User: The target is a toxin from Pseudomonadota, and the binder is a nanobody, each numbered sequentially along its chain.

Target: MKRIRLTPRALQDLDDIADYSLVAWGERQTAQYLADFEKRFQWLAENALLGRSRDEVAPGYRSIRQGSHLIFYVTEGETVVVIGVPHMSRDIEAYFSE

Starting binder: QVQLQESGGGLVQPGGSLRLSCAASGSISDFDTMGWYRQTPGNQRELVATITQLGVAIYADSLKGRFTISRENAENTVYLQMNSLKPEDTAIYYCKYEEFEWDGSSREYWGQGTQVTVSS

The two are predicted to dock like this:
Amino acid sequence: MKRIRLTPRALQDLDDIADYSLVAWGERQTAQYLADFEKRFQWLAENALLGRSRDEVAPGYRSIRQGSHLIFYVTEGETVVVIGVPHMSRDIEAYFSE
Amino acid sequence: QVQLQESGGGLVQPGGSLRLSCAASGSISDFDTMGWYRQTPGNQRELVATITQLGVAIYADSLKGRFTISRENAENTVYLQMNSLKPEDTAIYYCKYEEFEWDGSSREYWGQGTQVTVSS
């Protein structure tokens, strides 16, 4: 079973999601939404190859959808590294050029 | 079953600082959130801050910058550092532990509360 690591950018994305969700939906729905992300990350620890290949962004990148967001990640040995969590409507090219 | 042990409350002068802690023990979930709420007489409990196991934190907007939540997962302990305290921060502060199941259901546990009083 692989370990999960979040880059600083991925953690910032989750903080931004939490802040937005608190304003938009309130505390209870935000807590559940964040828990669903954590469940999805644990799922990736055993299922990292099931994400969509994103080699057009960078070699080895994969993505999977969670809620209204995409989880971008790579596998480095026994670790799944979550690179970012942009909203699914976001221009992927612009997101990664920031 | 989860048990919560709170500590760190007390009396402090305006501008002072306090650090609250809450340790959770028992059947600790892999998917949980810990946090702090506060309550004044005649009012509903209000969010102060929560934090997930991965370190994602939520704060009540008016408290950002003065209060910092942190979490030590190895000890299942959450901390609230409260700086620049004001009389309006006087309240009972409650620790909350919330666990989430794979089916989307959740269960919450509350501490007994610790009094924070900010007064001259």

All structures and binding changes here are computed predictions, not measurements.

Does G104S in the binder reduce binding to the target?

Advisor: No, predicted binding holds. In CDR3, G104 only grazes target Q32 and K39, and serine similarly grazes R28 and Q32. Target R28 also gains a salt bridge to binder E98 and a hydrogen bond to binder S106, without evident benefit. The starting binder remains the reference, the best design so far.

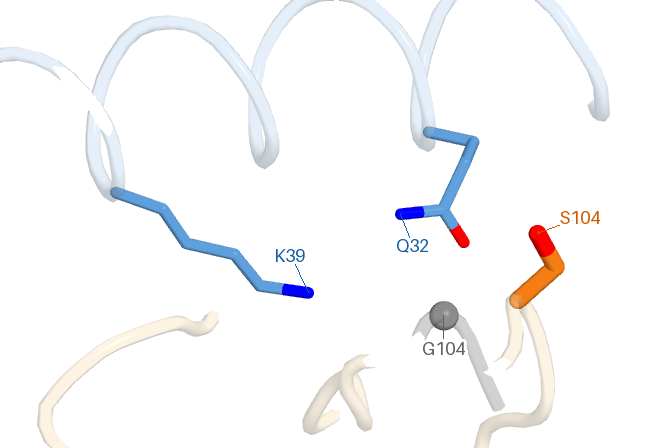
G104S beside target Q32 and K39, with the old side chain gray, the new one orange and target residues blue. Dashes in these pictures mark polar contacts in a single prediction; the discussion ignores those that don't recur across predictions.

User: Does W102R reduce the binder's affinity for the target?

Advisor: Yes, it reduces the predicted affinity. W102 in CDR3 rests against target K39, which arginine hardly reaches. A broad ring probably suits lysine's hydrocarbon stem better than another positive charge does.

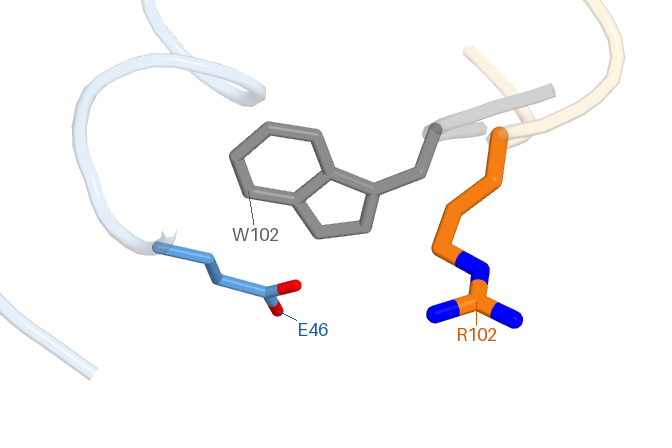
W102R with target E46, the old binder overlaid on the new pose.

User: Does the Q53H variant bind the target less well than the reference?

Advisor: Yes, far less well in the prediction. Q53 in CDR2 only brushes target E38, yet with histidine the binder cannot be reliably placed. That faint original contact doesn't explain so large a loss.

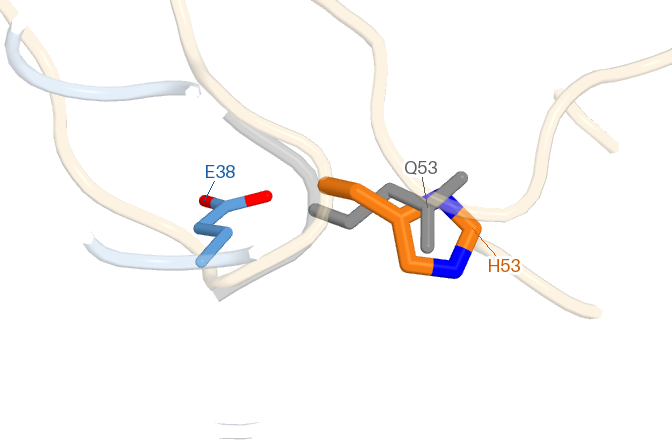
Q53H overlaid on the reference pose, near target E38.

User: What's the verdict on F31S?

Advisor: Unfavourable, with weaker predicted binding. F31 in CDR1 lies against target E38, K39 and Q42, whereas serine just skims A35, E38 and K39. It seems too small and polar to cover this stretch of helix.

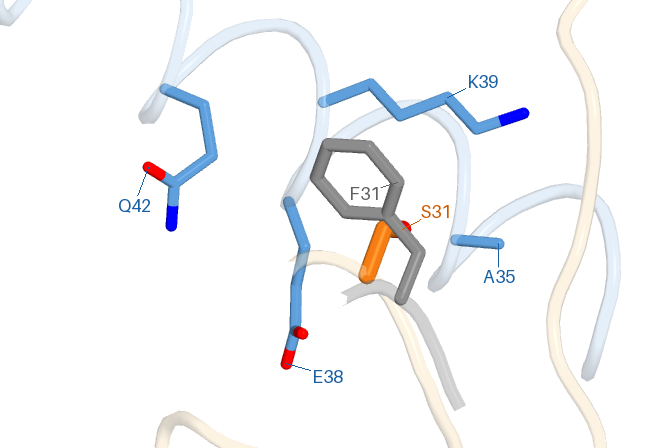
F31S with target A35, E38, K39 and Q42.

User: Does I58N weaken binding?

Advisor: Yes, it is predicted to weaken it greatly. I58 in CDR2 sits on a largely nonpolar patch of target A18, L22, T30 and L34. Asparagine leaves the pose uncertain, plausibly because its amide is costly to bury there.

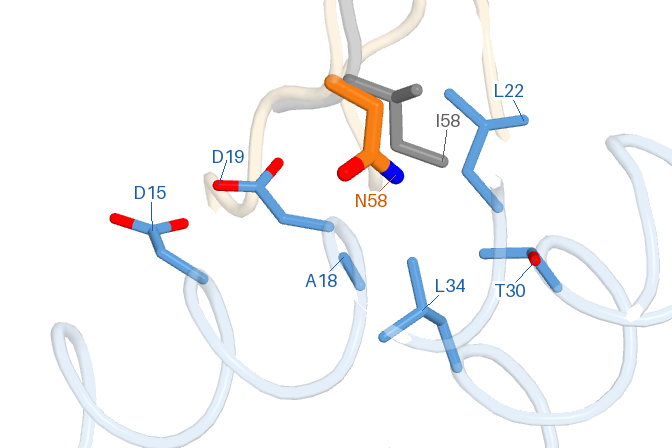
I58N overlaid on the reference pose, near target A18, L22, T30 and L34.

User: Weaker or stronger: the binder with E101T?

Advisor: Neither, as modelled. This CDR3 residue hydrogen-bonds to target K39 through its backbone, as does threonine, so the glutamate side chain appears dispensable.

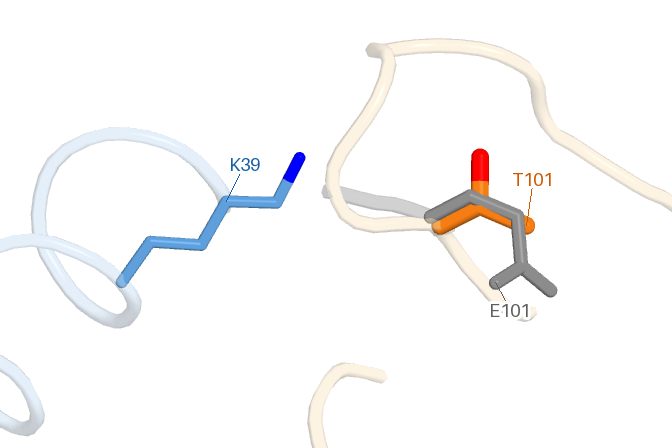
E101T beside target K39.

User: Does I58R reduce binding to the target?

Advisor: Yes, it sharply reduces predicted binding. Isoleucine's fit against target A18, L22, T30 and L34 gives way to no dependable pose. Together with I58N, this suggests that the patch needs a nonpolar partner.

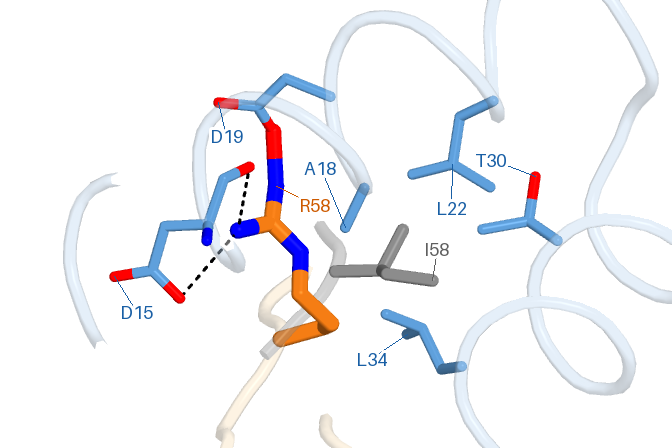
I58R with target D15, A18, D19, L22, T30 and L34.

User: Does E101G reduce the binder's affinity for the target?

Advisor: No, it raises the predicted affinity, and this variant becomes the reference. The backbone hydrogen bond to target K39 persists, and binder W102 now also lies against target Q42. Glycine's flexibility may let the loop settle its tryptophan more snugly.

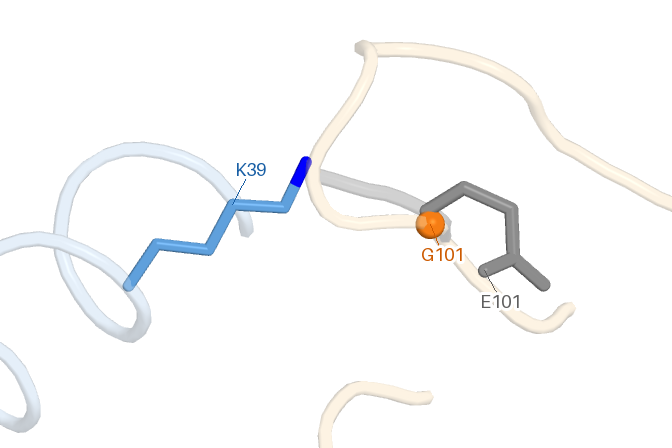
E101G beside target K39.

User: Does the G101W variant bind the target less well than the reference?

Advisor: Yes, it is expected to bind far less well. Glycine's backbone bonds to target K39, but tryptophan yields no trustworthy pose. Since glutamate and threonine both allow that bond, the much bulkier ring may distort the loop.

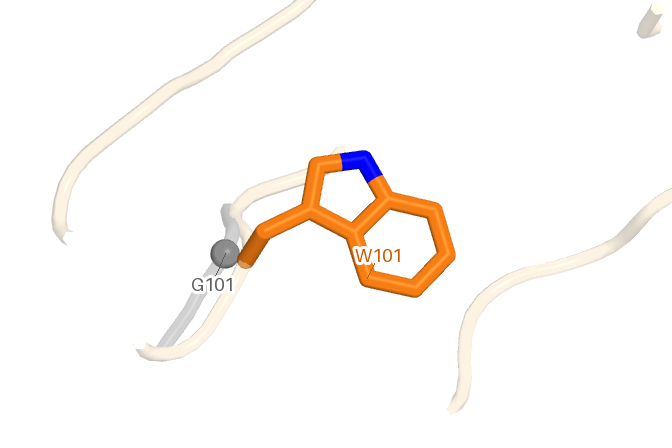
G101W overlaid on the reference pose, with no target residue close enough to draw.

User: What's the verdict on W102N?

Advisor: Unfavourable, with weaker computed binding. Tryptophan covers target K39 and Q42, while asparagine only grazes K39. A new backbone hydrogen bond from binder A57 to target D15 doesn't compensate. As with W102R, losing the broad ring is the likely cost.

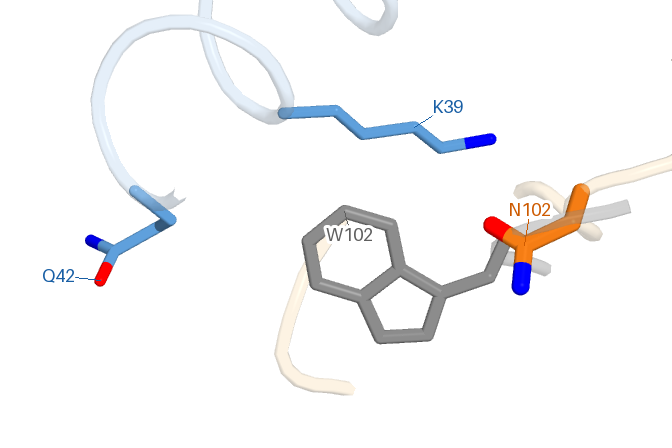
W102N with target K39 and Q42.

User: Does F31I weaken binding?

Advisor: No, it strengthens predicted binding, and F31I joins E101G in the reference. Isoleucine keeps the contacts with target E38 and K39 and trades Q42 for A35. Backbone hydrogen bonds also appear from binder Q53 to target E38 and from binder A57 to target D15. A branched nonpolar side chain may fit this helix better than a ring, while supplying the bulk serine lacks.

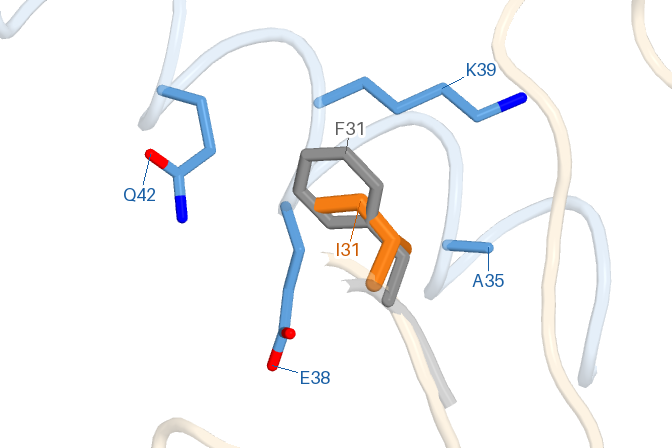
F31I with target A35, E38, K39 and Q42.

User: Weaker or stronger: the binder with T33I?

Advisor: Stronger, by prediction, so T33I is carried into the reference too. T33 in CDR1 has no consistent target contact, whereas isoleucine meets target A31, probably extending the nonpolar interface. Binder D30 gains a backbone hydrogen bond to target Q42, while binder Q53 loses its bond to target E38.

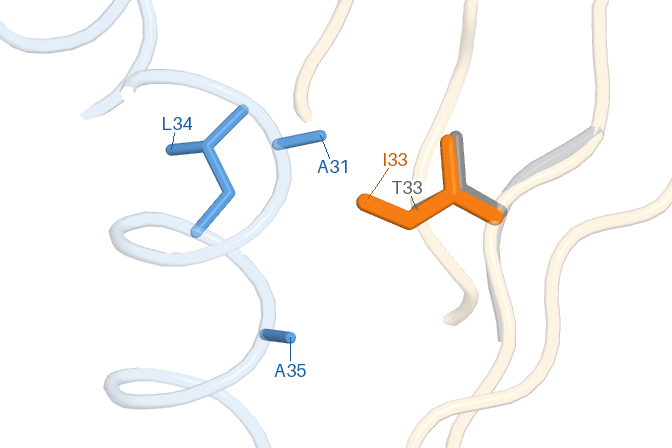
T33I with target A31, L34 and A35.

User: Does Q53R reduce binding to the target?

Advisor: No, modelled binding holds, and the reference keeps Q53. Glutamine brushes target E38 and Q42; arginine brushes only E38, forming no salt bridge. Size alone therefore seems unlikely to explain Q53H, although that replacement is on the starting binder.

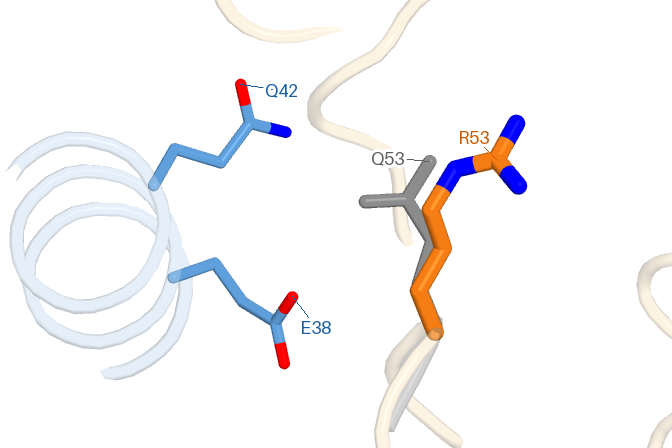
Q53R with target E38 and Q42.

User: Does V56K reduce the binder's affinity for the target?

Advisor: Yes, predicted affinity falls steeply. V56 in CDR2 nestles against target L14 and L34, and the lysine variant has no convincing placement. Burying a long, charged side chain between leucines is probably the difficulty.

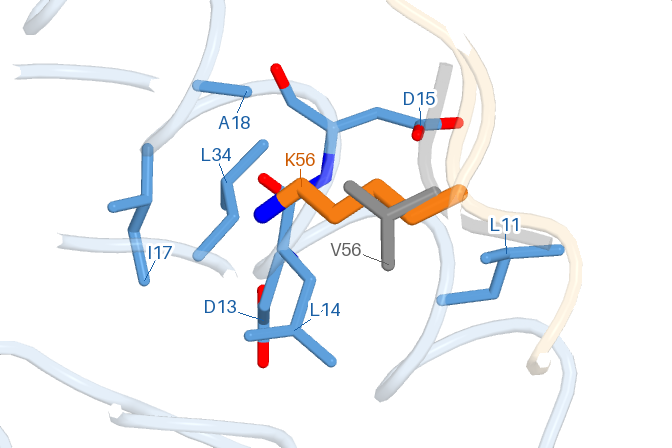
V56K overlaid on the reference pose, near target L11, L14, D15, A18 and L34.

User: Does the V56H variant bind the target less well than the reference?

Advisor: Yes, far less well, as computed. Valine's contact with target L14 and L34 again gives way to an uncertain pose. Histidine and lysine are both larger and more polar than valine, so either property could be responsible.

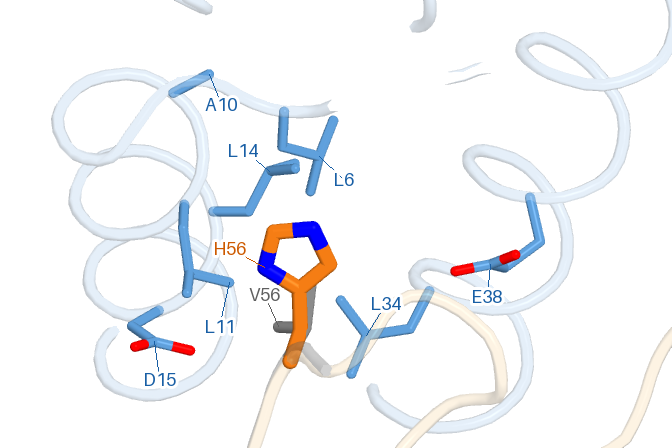
V56H overlaid on the reference pose, near target L6, L11, L14, L34 and E38.

User: What's the verdict on I31F?

Advisor: Unfavourable, with weaker binding predicted. In the current reference, I31 contacts target A35, E38, K39 and Q42. Restoring phenylalanine loses A35, along with binder D30's backbone hydrogen bond to target Q42. The preference for isoleucine thus persists with T33I present.

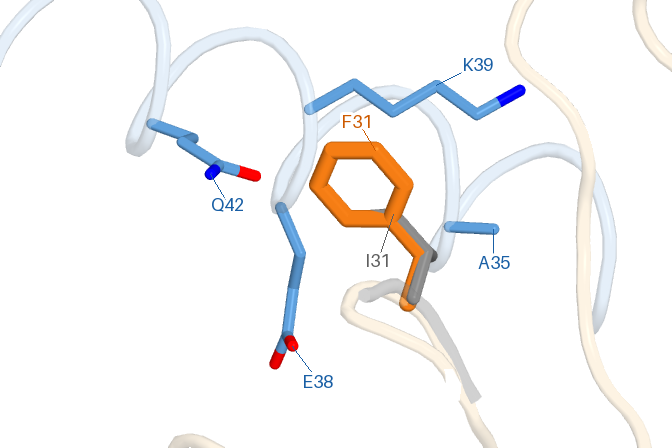
I31F with target A35, E38, K39 and Q42.

User: Does I58V weaken binding?

Advisor: No, predicted binding looks unaffected, and the reference keeps I58. Isoleucine here rests on target A18 and L22, and valine reaches both. Set beside asparagine and arginine, this suggests that nonpolar character matters more than one extra carbon.

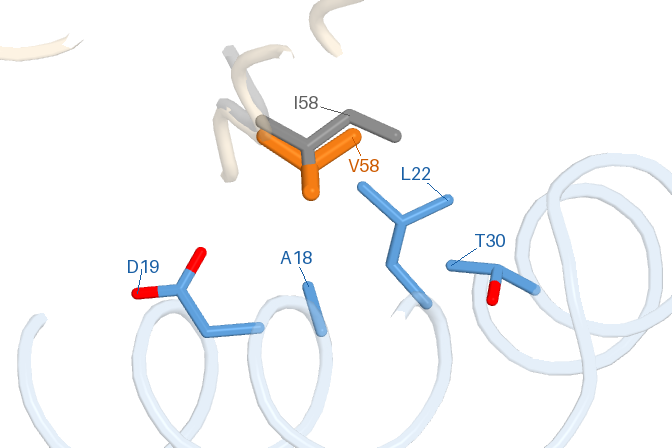
I58V with target A18, D19, L22 and T30.

User: Weaker or stronger: the binder with F100V?

Advisor: Much weaker, in the prediction. F100 in CDR3 spans target A31, Q32 and A35, but valine reaches only A35. Binder I31 also loses target A35, and binder I58 trades target A18 for L34. The ring may both cover the helix and steady the neighbouring loops.

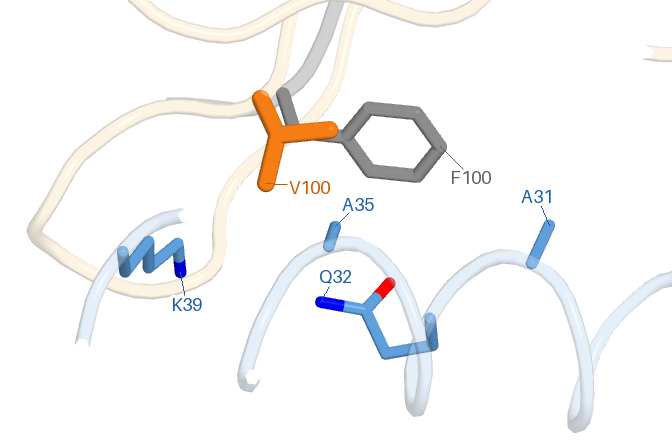
F100V with target A31, Q32, A35 and K39.

User: Which design is best overall?

Advisor: The variant with F31I+T33I+E101G, which is predicted to bind far better than the starting binder and has a confidently modelled interface.

Its sequence: QVQLQESGGGLVQPGGSLRLSCAASGSISDIDIMGWYRQTPGNQRELVATITQLGVAIYADSLKGRFTISRENAENTVYLQMNSLKPEDTAIYYCKYEEFGWDGSSREYWGQGTQVTVSS

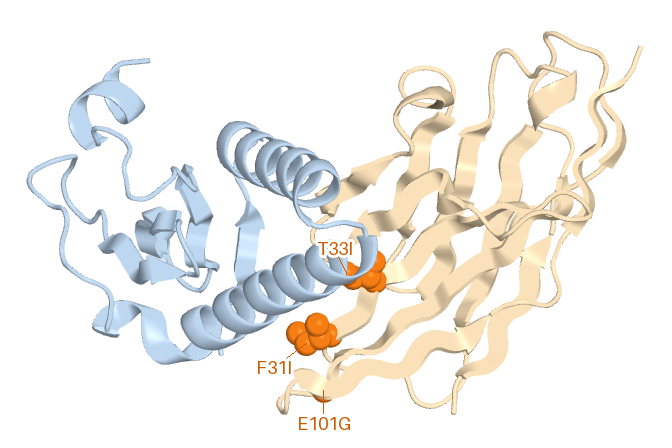
The whole complex, target pale blue and binder pale orange, with F31I+T33I+E101G as orange spheres.

User: What does this target want from a binder?

Advisor: The predictions favour well-fitted nonpolar side chains against its helices. In CDR1, that means isoleucine at binder positions 31 and 33, covering the target helix from A31 to Q42. In CDR2, they favour valine at 56 against target L14 and L34, and isoleucine or valine at 58 against target A18 and L22. In CDR3, they favour the aromatic F100 and W102, with glycine between them bonding to target K39 through its backbone.

Binder L47 and L54 add nonpolar contact, while binder Y37, T52 and K64 make polar links to target E27, E38 and D19, respectively. No variant tests these positions.

The predictions argue against polar or charged side chains at binder positions 56 and 58, losing the rings at 100 and 102, serine at 31, tryptophan at 101 and histidine at 53. Extra polar contacts alone, like those accompanying G104S, need not improve predicted binding.